Q: The target is the UPF0332 protein from Cytophagales: MRKSKAETIAYRLAKARQDQADAGTLSTVGSWNGAVNRLYYAAFHAVSALLLQQDIVVKSHVGAKGLFELHFIKTGRIDRKWSKFYTRLFENRNDSDYEDFAVFTADDVLPLIPETDELIGLINALIQEN

The starting minibinder is: MLTKEERLKSLKEQLKKAKKIKKKGIKILERLHKEAIQEEMPNPDEYYKKSRKQFLKLVNGKIASLKKQIKEAKEEIKK

This is the structural model for those sequences.
Amino acid sequence: MRKSKAETIAYRLAKARQDQADAGTLSTVGSWNGAVNRLYYAAFHAVSALLLQQDIVVKSHVGAKGLFELHFIKTGRIDRKWSKFYTRLFENRNDSDYEDFAVFTADDVLPLIPETDELIGLINALIQEN
Amino acid sequence: MLTKEERLKSLKEQLKKAKKIKKKGIKILERLHKEAIQEEMPNPDEYYKKSRKQFLKLVNGKIASLKKQIKEAKEEIKK
Repeated sequence: MRKSKAETIAYRLAKARQDQADAGTLSTVGSWNGAVNRLYYAAFHAVSALLLQQDIVVKSHVGAKGLFELHFIKTGRIDRKWSKFYTRLFENRNDSDYEDFAVFTADDVLPLIPETDELIGLINALIQEN
Repeated sequence: MLTKEERLKSLKEQLKKAKKIKKKGIKILERLHKEAIQEEMPNPDEYYKKSRKQFLKLVNGKIASLKKQIKEAKEEIKK
């Protein structure tokens, strides 16, 4: 009854899609801080699924970032621009969730939505190639 | 251009959608709160309260505006 590796990957990809949809829901009413939080988690779950396909288990948010860099960016398997983008989401989530309650605007968040979808689509395609 | 009846129908559908978004948004923010607590992030309650207050102000304002527009649209049909 335990989840297989494939089932766990599918579960994490489903969570990524749920977070994308949730960011969209919050964005429709201008709830930008919540939206940016959900965009980060969408990317995090997709990256975690990708790493698990390589038998790499993610145990922390910092770990996910570092392992994504090591196994996919430095190797050239994923373009370096996606490292910069993932780092931006990671930093935006920290700013939105922590002490200063950074105020995000439509201009800050709206461009991130299609870019996050593009990243998750790329990850999906890499997973499906195997 | 929409007829008066078509505009009223469209406004009613927008109101139904806004009410669904309100329910969805509350659940999304509750999950966000649970995640922040589980991850032991600093100030998880304050972040949640501010995010929820911001969300509710926006969505309730939209619902109130739609209800006003529906009232006005019904009055225009009576003319």

A: All structures and binding effects here are computed, not measured.

Q: Binder K50, in helix 2, rests against target F101. Summarise the binding consequence of K50S.

A: Reduced predicted binding, so K50 stays. Serine finds no steady partner, and the binder shifts, drawing its M41 off target R93 and Y98. Lysine's long chain probably provides useful cover for the ring.

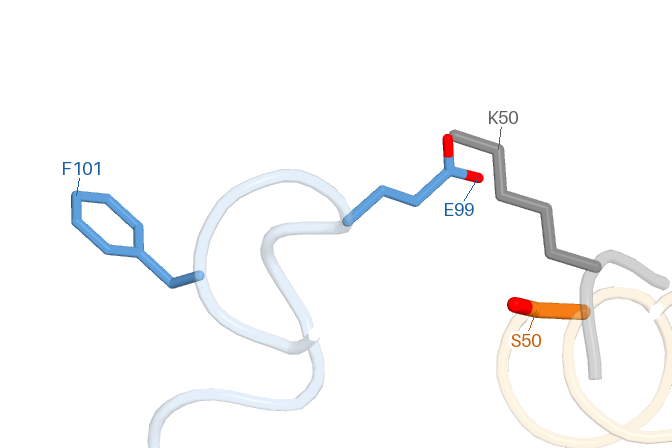
K50S near target E99 and F101, with the old side chain gray, the new one orange and target residues blue. Dashes in these pictures mark polar contacts in a single prediction; the text goes by what most predictions agree on, which may be fewer bonds.

Q: Binder I21, in helix 1, grazes target T25, T28 and V29; E46, in helix 2, has no steady partner. Up, down or flat after I21V/E46Q?

A: Up, in the prediction, making this the running best. V21 settles against T25 and V29, Q46 stays free, and binder E35 gains contact with target Y41. Valine may fit more snugly, but neither mutation is isolated.

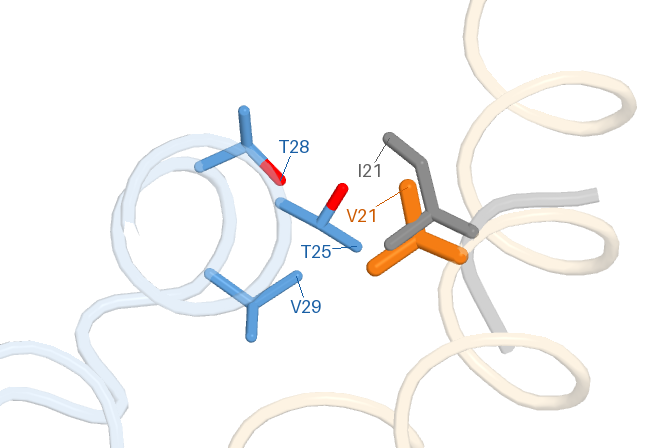
I21V beside target T25, T28 and V29.

Q: In binder helix 1, E35 touches target Y41 and salt-bridges R38; E39 hydrogen-bonds to Y41 and H61 and salt-bridges R93. Is my colleague right that E35A/E39P binds more poorly?

A: Yes, predicted binding falls sharply, and the binder cannot be placed reliably. Losing both carboxylates may be costly, and proline may distort the helix.

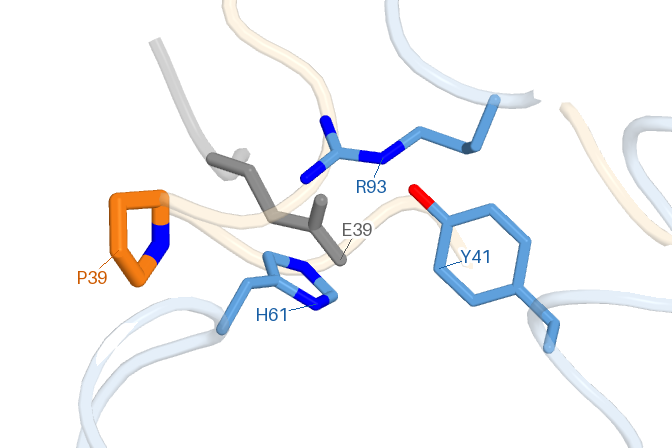
E39P with target Y41, H61 and R93.

Q: In which direction does E39S, changing only the glutamate that meets Y41, H61 and R93, push binding?

A: Nowhere, as modelled, so E39 stays. Serine keeps just a hydrogen bond to R93, suggesting that the glutamate's network is dispensable.

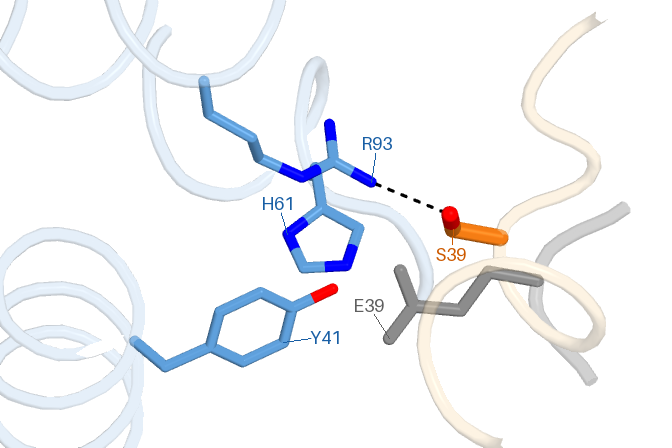
E39S with target Y41, H61 and R93.

Q: Binder Y47, in helix 2, lies against target D97, Y98 and F101. Any benefit from E39Y/Y47F, which also replaces that glutamate?

A: No predicted benefit or harm, and neither is kept. Y39 meets target F44, H45 and H61, while F47 moves to N37, S96 and D97. Gains may offset losses.

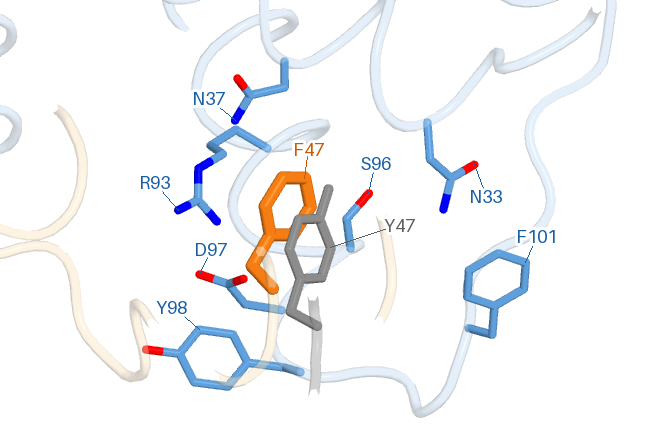
Y47F among target N37, S96, D97, Y98 and F101.

Q: Does Y47F alone, changing the ring beside D97, Y98 and F101, hold the target more tightly?

A: No, its predicted grip loosens greatly. The binder repositions, and F47 touches only N37. The hydroxyl may help seat the ring, and E39Y apparently compensates for its absence in the previous candidate.

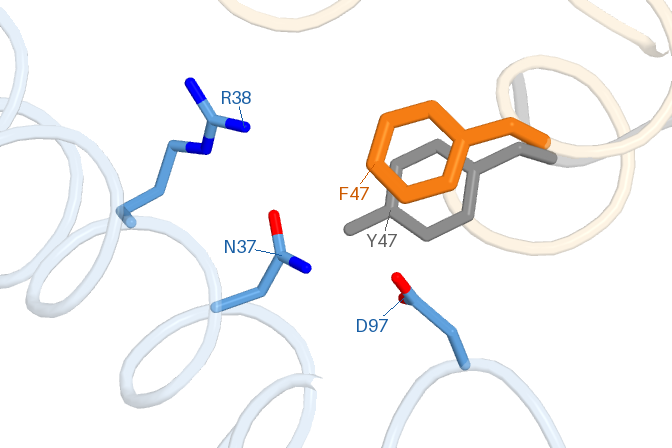
Y47F near target N37, R38 and D97, with the old binder overlaid on the new pose.

Q: Binder L58, in helix 2, covers target G30. Summarise the consequence of L58A.

A: Greatly reduced predicted binding. Alanine touches S31 instead, the binder moves, and its I28 leaves target L26 and R38. Leucine probably fills the space beside the glycine, steadying the whole arrangement.

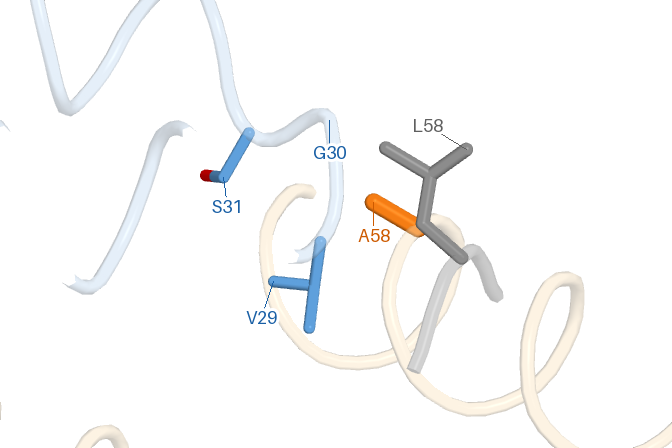
L58A beside target V29, G30 and S31.

Q: Binder L32, in helix 1, leans on target N37. Up, down or flat after L32S?

A: Up, by prediction, and it joins the running best. Serine hydrogen-bonds to N37, whose polar amide probably prefers a small hydroxyl to a greasy neighbour.

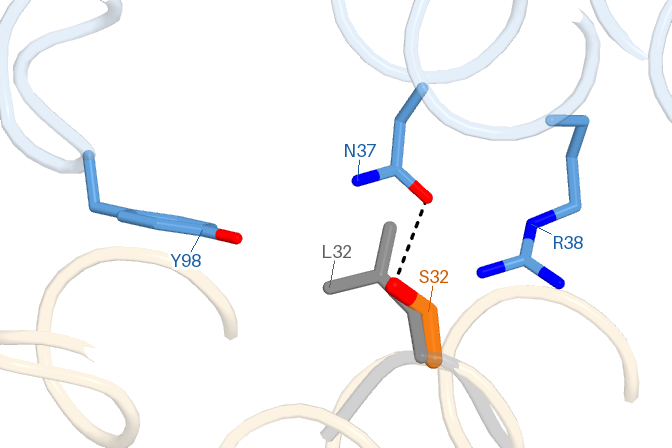
L32S near target N37, R38 and Y98.

Q: Binder K24, in helix 1, only brushes target T25. Does K24Y bind more poorly, as my colleague thinks?

A: No, predicted binding is comparable, and K24 stays. Tyrosine hydrogen-bonds to target Q18 and D22, perhaps merely replacing bonds to water.

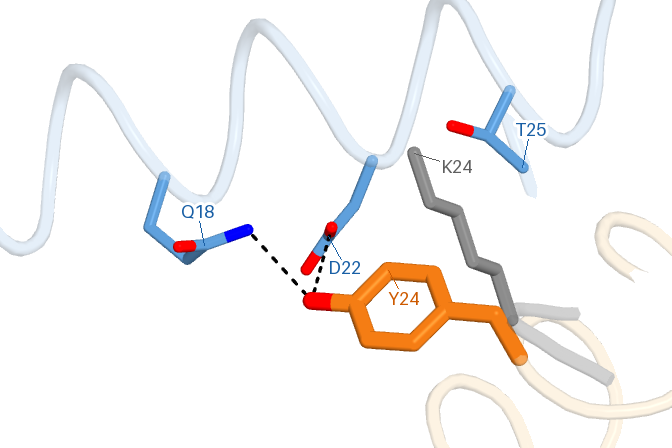
K24Y near target Q18, D22 and T25.

Q: Binder E39 engages target Y41, H61 and R93, and Y47 rests on Y98 and F101. Which way does E39I/Y47D push binding?

A: Steeply downward, in the model, with the binder displaced. I39 touches target Y41, F44 and H61; D47 salt-bridges R93 but sits near D97. Since position 39 tolerates other changes, ring loss and charge repulsion at 47 are the likelier causes.

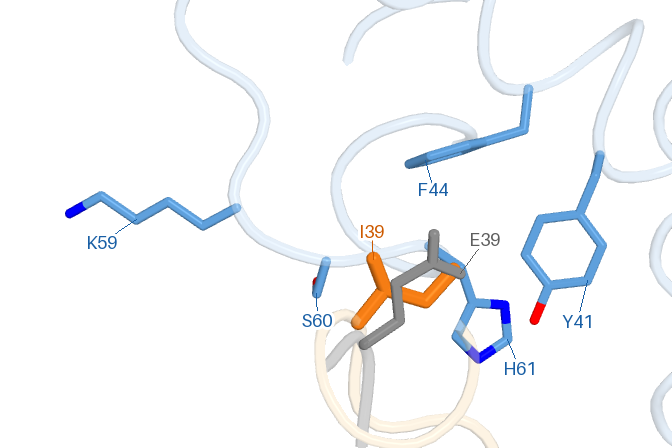
E39I near target Y41, F44 and H61, with the old binder overlaid on the new pose.

Q: Binder M41, in the loop, touches target R93 and Y98. Any benefit from E39D/M41E, which also shortens the glutamate facing Y41, H61 and R93?

A: Yes, a predicted benefit, and both enter the running best. D39 keeps a hydrogen bond to H61, while E41 bonds to target Y41 and H61 and salt-bridges R93. Elsewhere, binder S32 now bonds to R38, E35 to H45, and Y47 to N33's backbone. The loop may present a carboxylate better, though the pair shares the credit.

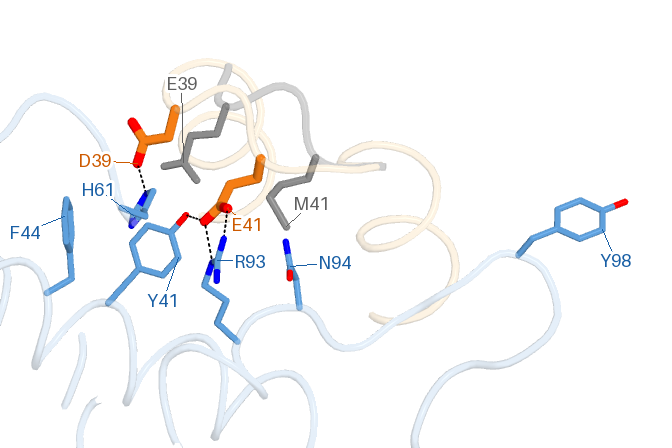
E39D/M41E near target Y41, H61, R93 and Y98.

Q: In binder helix 2, K50 covers target F101 and Q54 hydrogen-bonds to N33. Does K50I/Q54T hold on more tightly?

A: No, the modelled grip is far looser. I50 touches E99 instead, T54 has no steady partner, and binder Y47 loses its bond to N33. These shorter, branched side chains probably lack the reach.

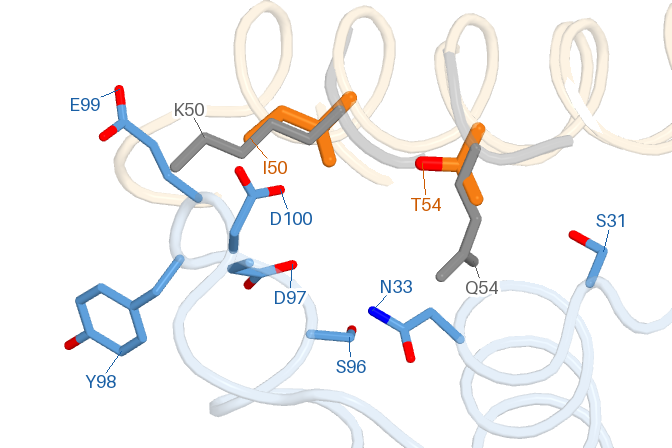
K50I/Q54T near target N33, D97 and E99.

Q: Binder S32 bonds to target R38, and Q46 skims D97 and Y98. Summarise the consequence of S32P/Q46A.

A: Much weaker predicted binding. Neither replacement keeps a steady contact, the binder shifts, and its E35 loses R38 and Y41. Proline plausibly disrupts helix 1, although Q46A may contribute.

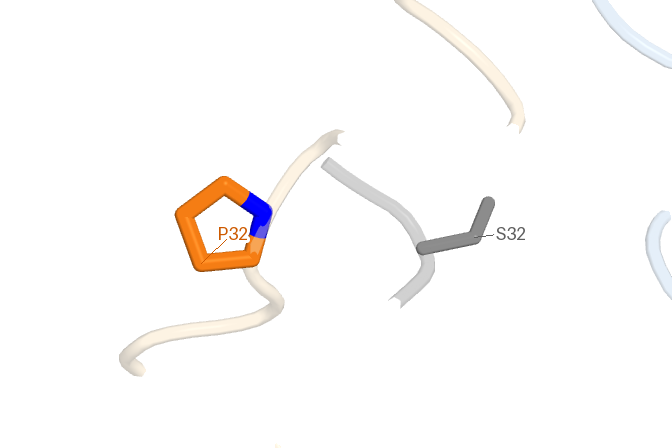
S32P, with the old binder overlaid on the new pose and no target residue close enough to draw.

Q: Binder S32 bonds to target R38, and binder E41 engages target Y41, H61 and R93. Up, down or flat after S32D/E41Y?

A: Far down, as computed. D32 bonds to N37 and salt-bridges R38, but the new tyrosine retains only R93, and binder Y47 loses N33 and N94. The added salt bridge seemingly cannot repay these losses.

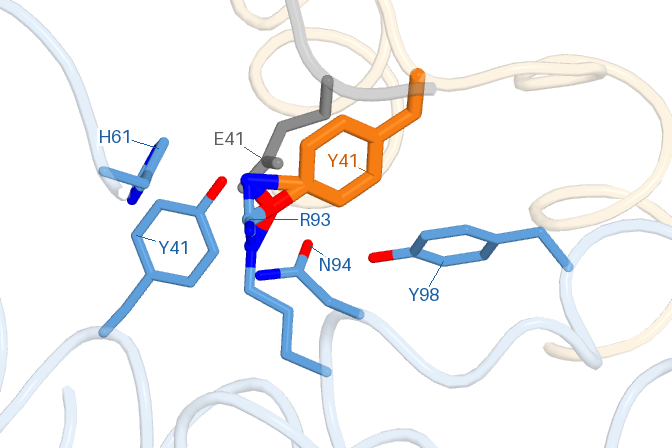
Binder E41Y near target Y41, H61 and R93.

Q: Binder E35 meets target R38, Y41 and H45, close to the like-charged D19; loop residue P42 grazes R93. Is my colleague right to expect poorer binding from E35M/P42W?

A: Yes, far poorer by prediction. M35 keeps only Y41, and W42 lies against D97. The lost salt bridge and hydrogen bond may outweigh any relief from repulsion, and replacing proline may loosen the loop.

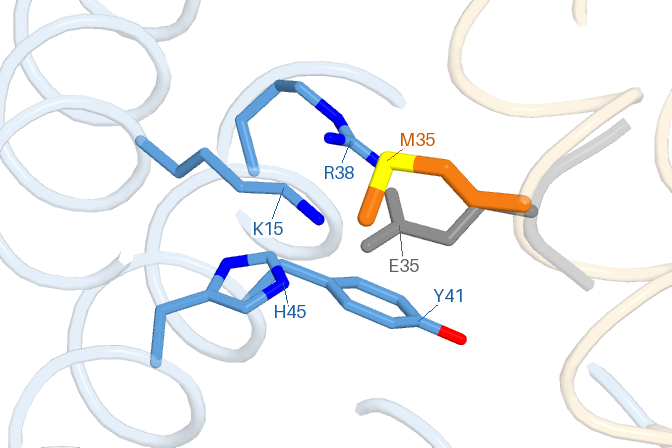
E35M near target K15, R38, Y41 and H45.

Q: Binder I28, in helix 1, nestles among target D22, T25, L26 and R38, while Q46 skims D97 and Y98. Where does I28V/Q46R push binding?

A: Downward, in the prediction. V28 loses T25, R46 finds no steady partner, and binder Y47 and Q54 lose their bonds to N33. Valine may underfill the site, but the two effects are not separated.

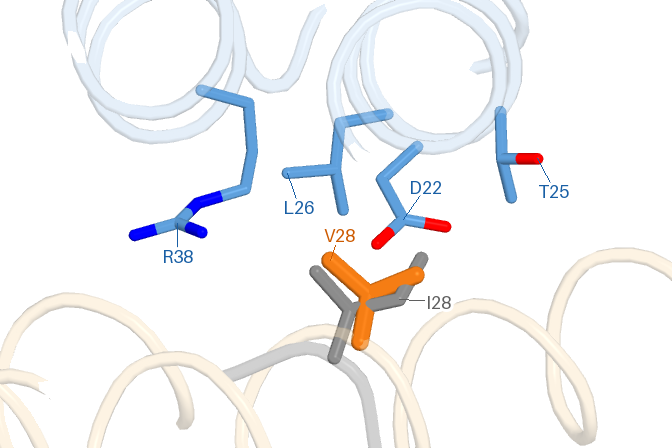
I28V among target D22, T25, L26 and R38.

Q: Binder K24 touches target T25; Y47 bonds to N33's backbone and rests on N94 and F101. Any benefit from K24Q/Y47D?

A: None; it is a large predicted liability. Q24 keeps T25, but D47 only brushes S96. Position 24 tolerates tyrosine, so the lost ring at 47 is the likelier cause.

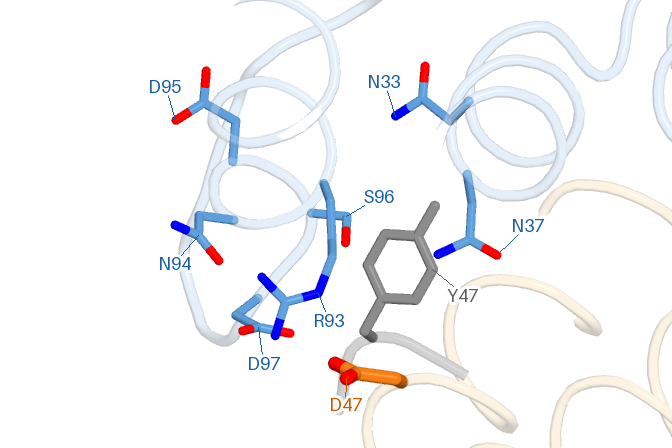
Y47D near target N33, N94, S96 and D97.

Q: Binder R31, in helix 1, salt-bridges target D22, and Y47 meets N33, N94 and F101. Does R31K/Y47Q hold on more tightly?

A: No, its predicted grip loosens. K31 pairs with D19 and D22 but approaches the positive R38, and Q47 touches only D97. Repulsion and the missing ring could both contribute.

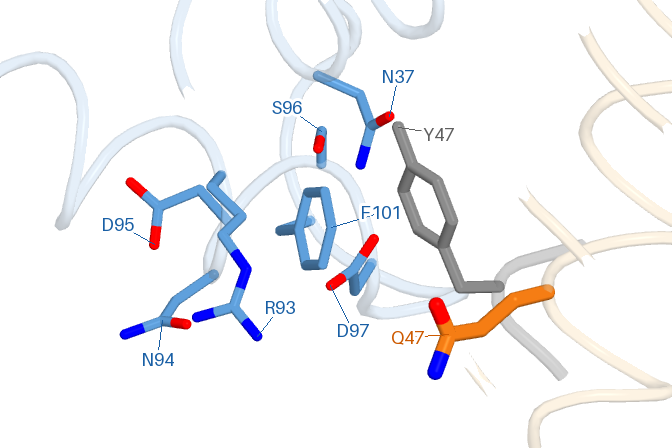
Y47Q near target N94, D97 and F101.

Q: Which design is best overall?

A: The one carrying I21V/L32S/E39D/M41E/E46Q, predicted to bind far better than the start, with a confidently modelled interface: MLTKEERLKSLKEQLKKAKKVKKKGIKILERSHKEAIQDEEPNPDQYYKKSRKQFLKLVNGKIASLKKQIKEAKEEIKK

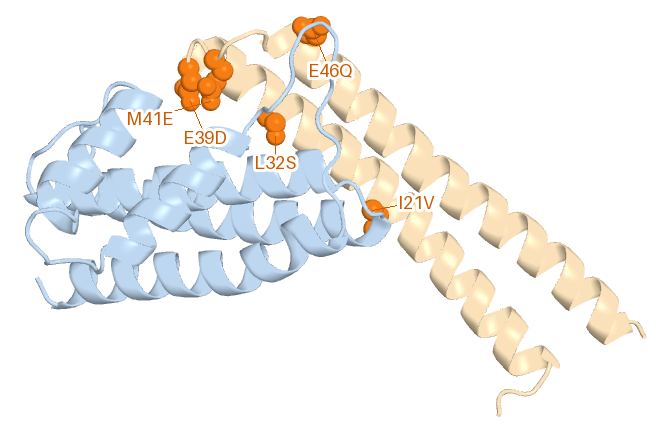
The final complex, target pale blue and binder pale orange, with changed side chains as orange spheres.

Q: What does this target want from a binder?

A: The predictions favor substantial nonpolar side chains around target L26 to S31, supplied by binder I28 and L58, alongside the unvaried F55 and V59. They favor a small hydroxyl at binder 32 near target N37 and R38, and carboxylates at 35 and 41 facing target R38 and R93. Binder Y47, K50 and Q54 supply the ring, reach and hydrogen bonds that seem to suit target N33 and F101. Binder positions 24 and 39 are more forgiving.

The predictions argue against shrinking 50 or 58, replacing Y47, or putting proline in helix 1. Many of these inferences rest on paired mutations, and extra contacts alone do not ensure better predicted binding.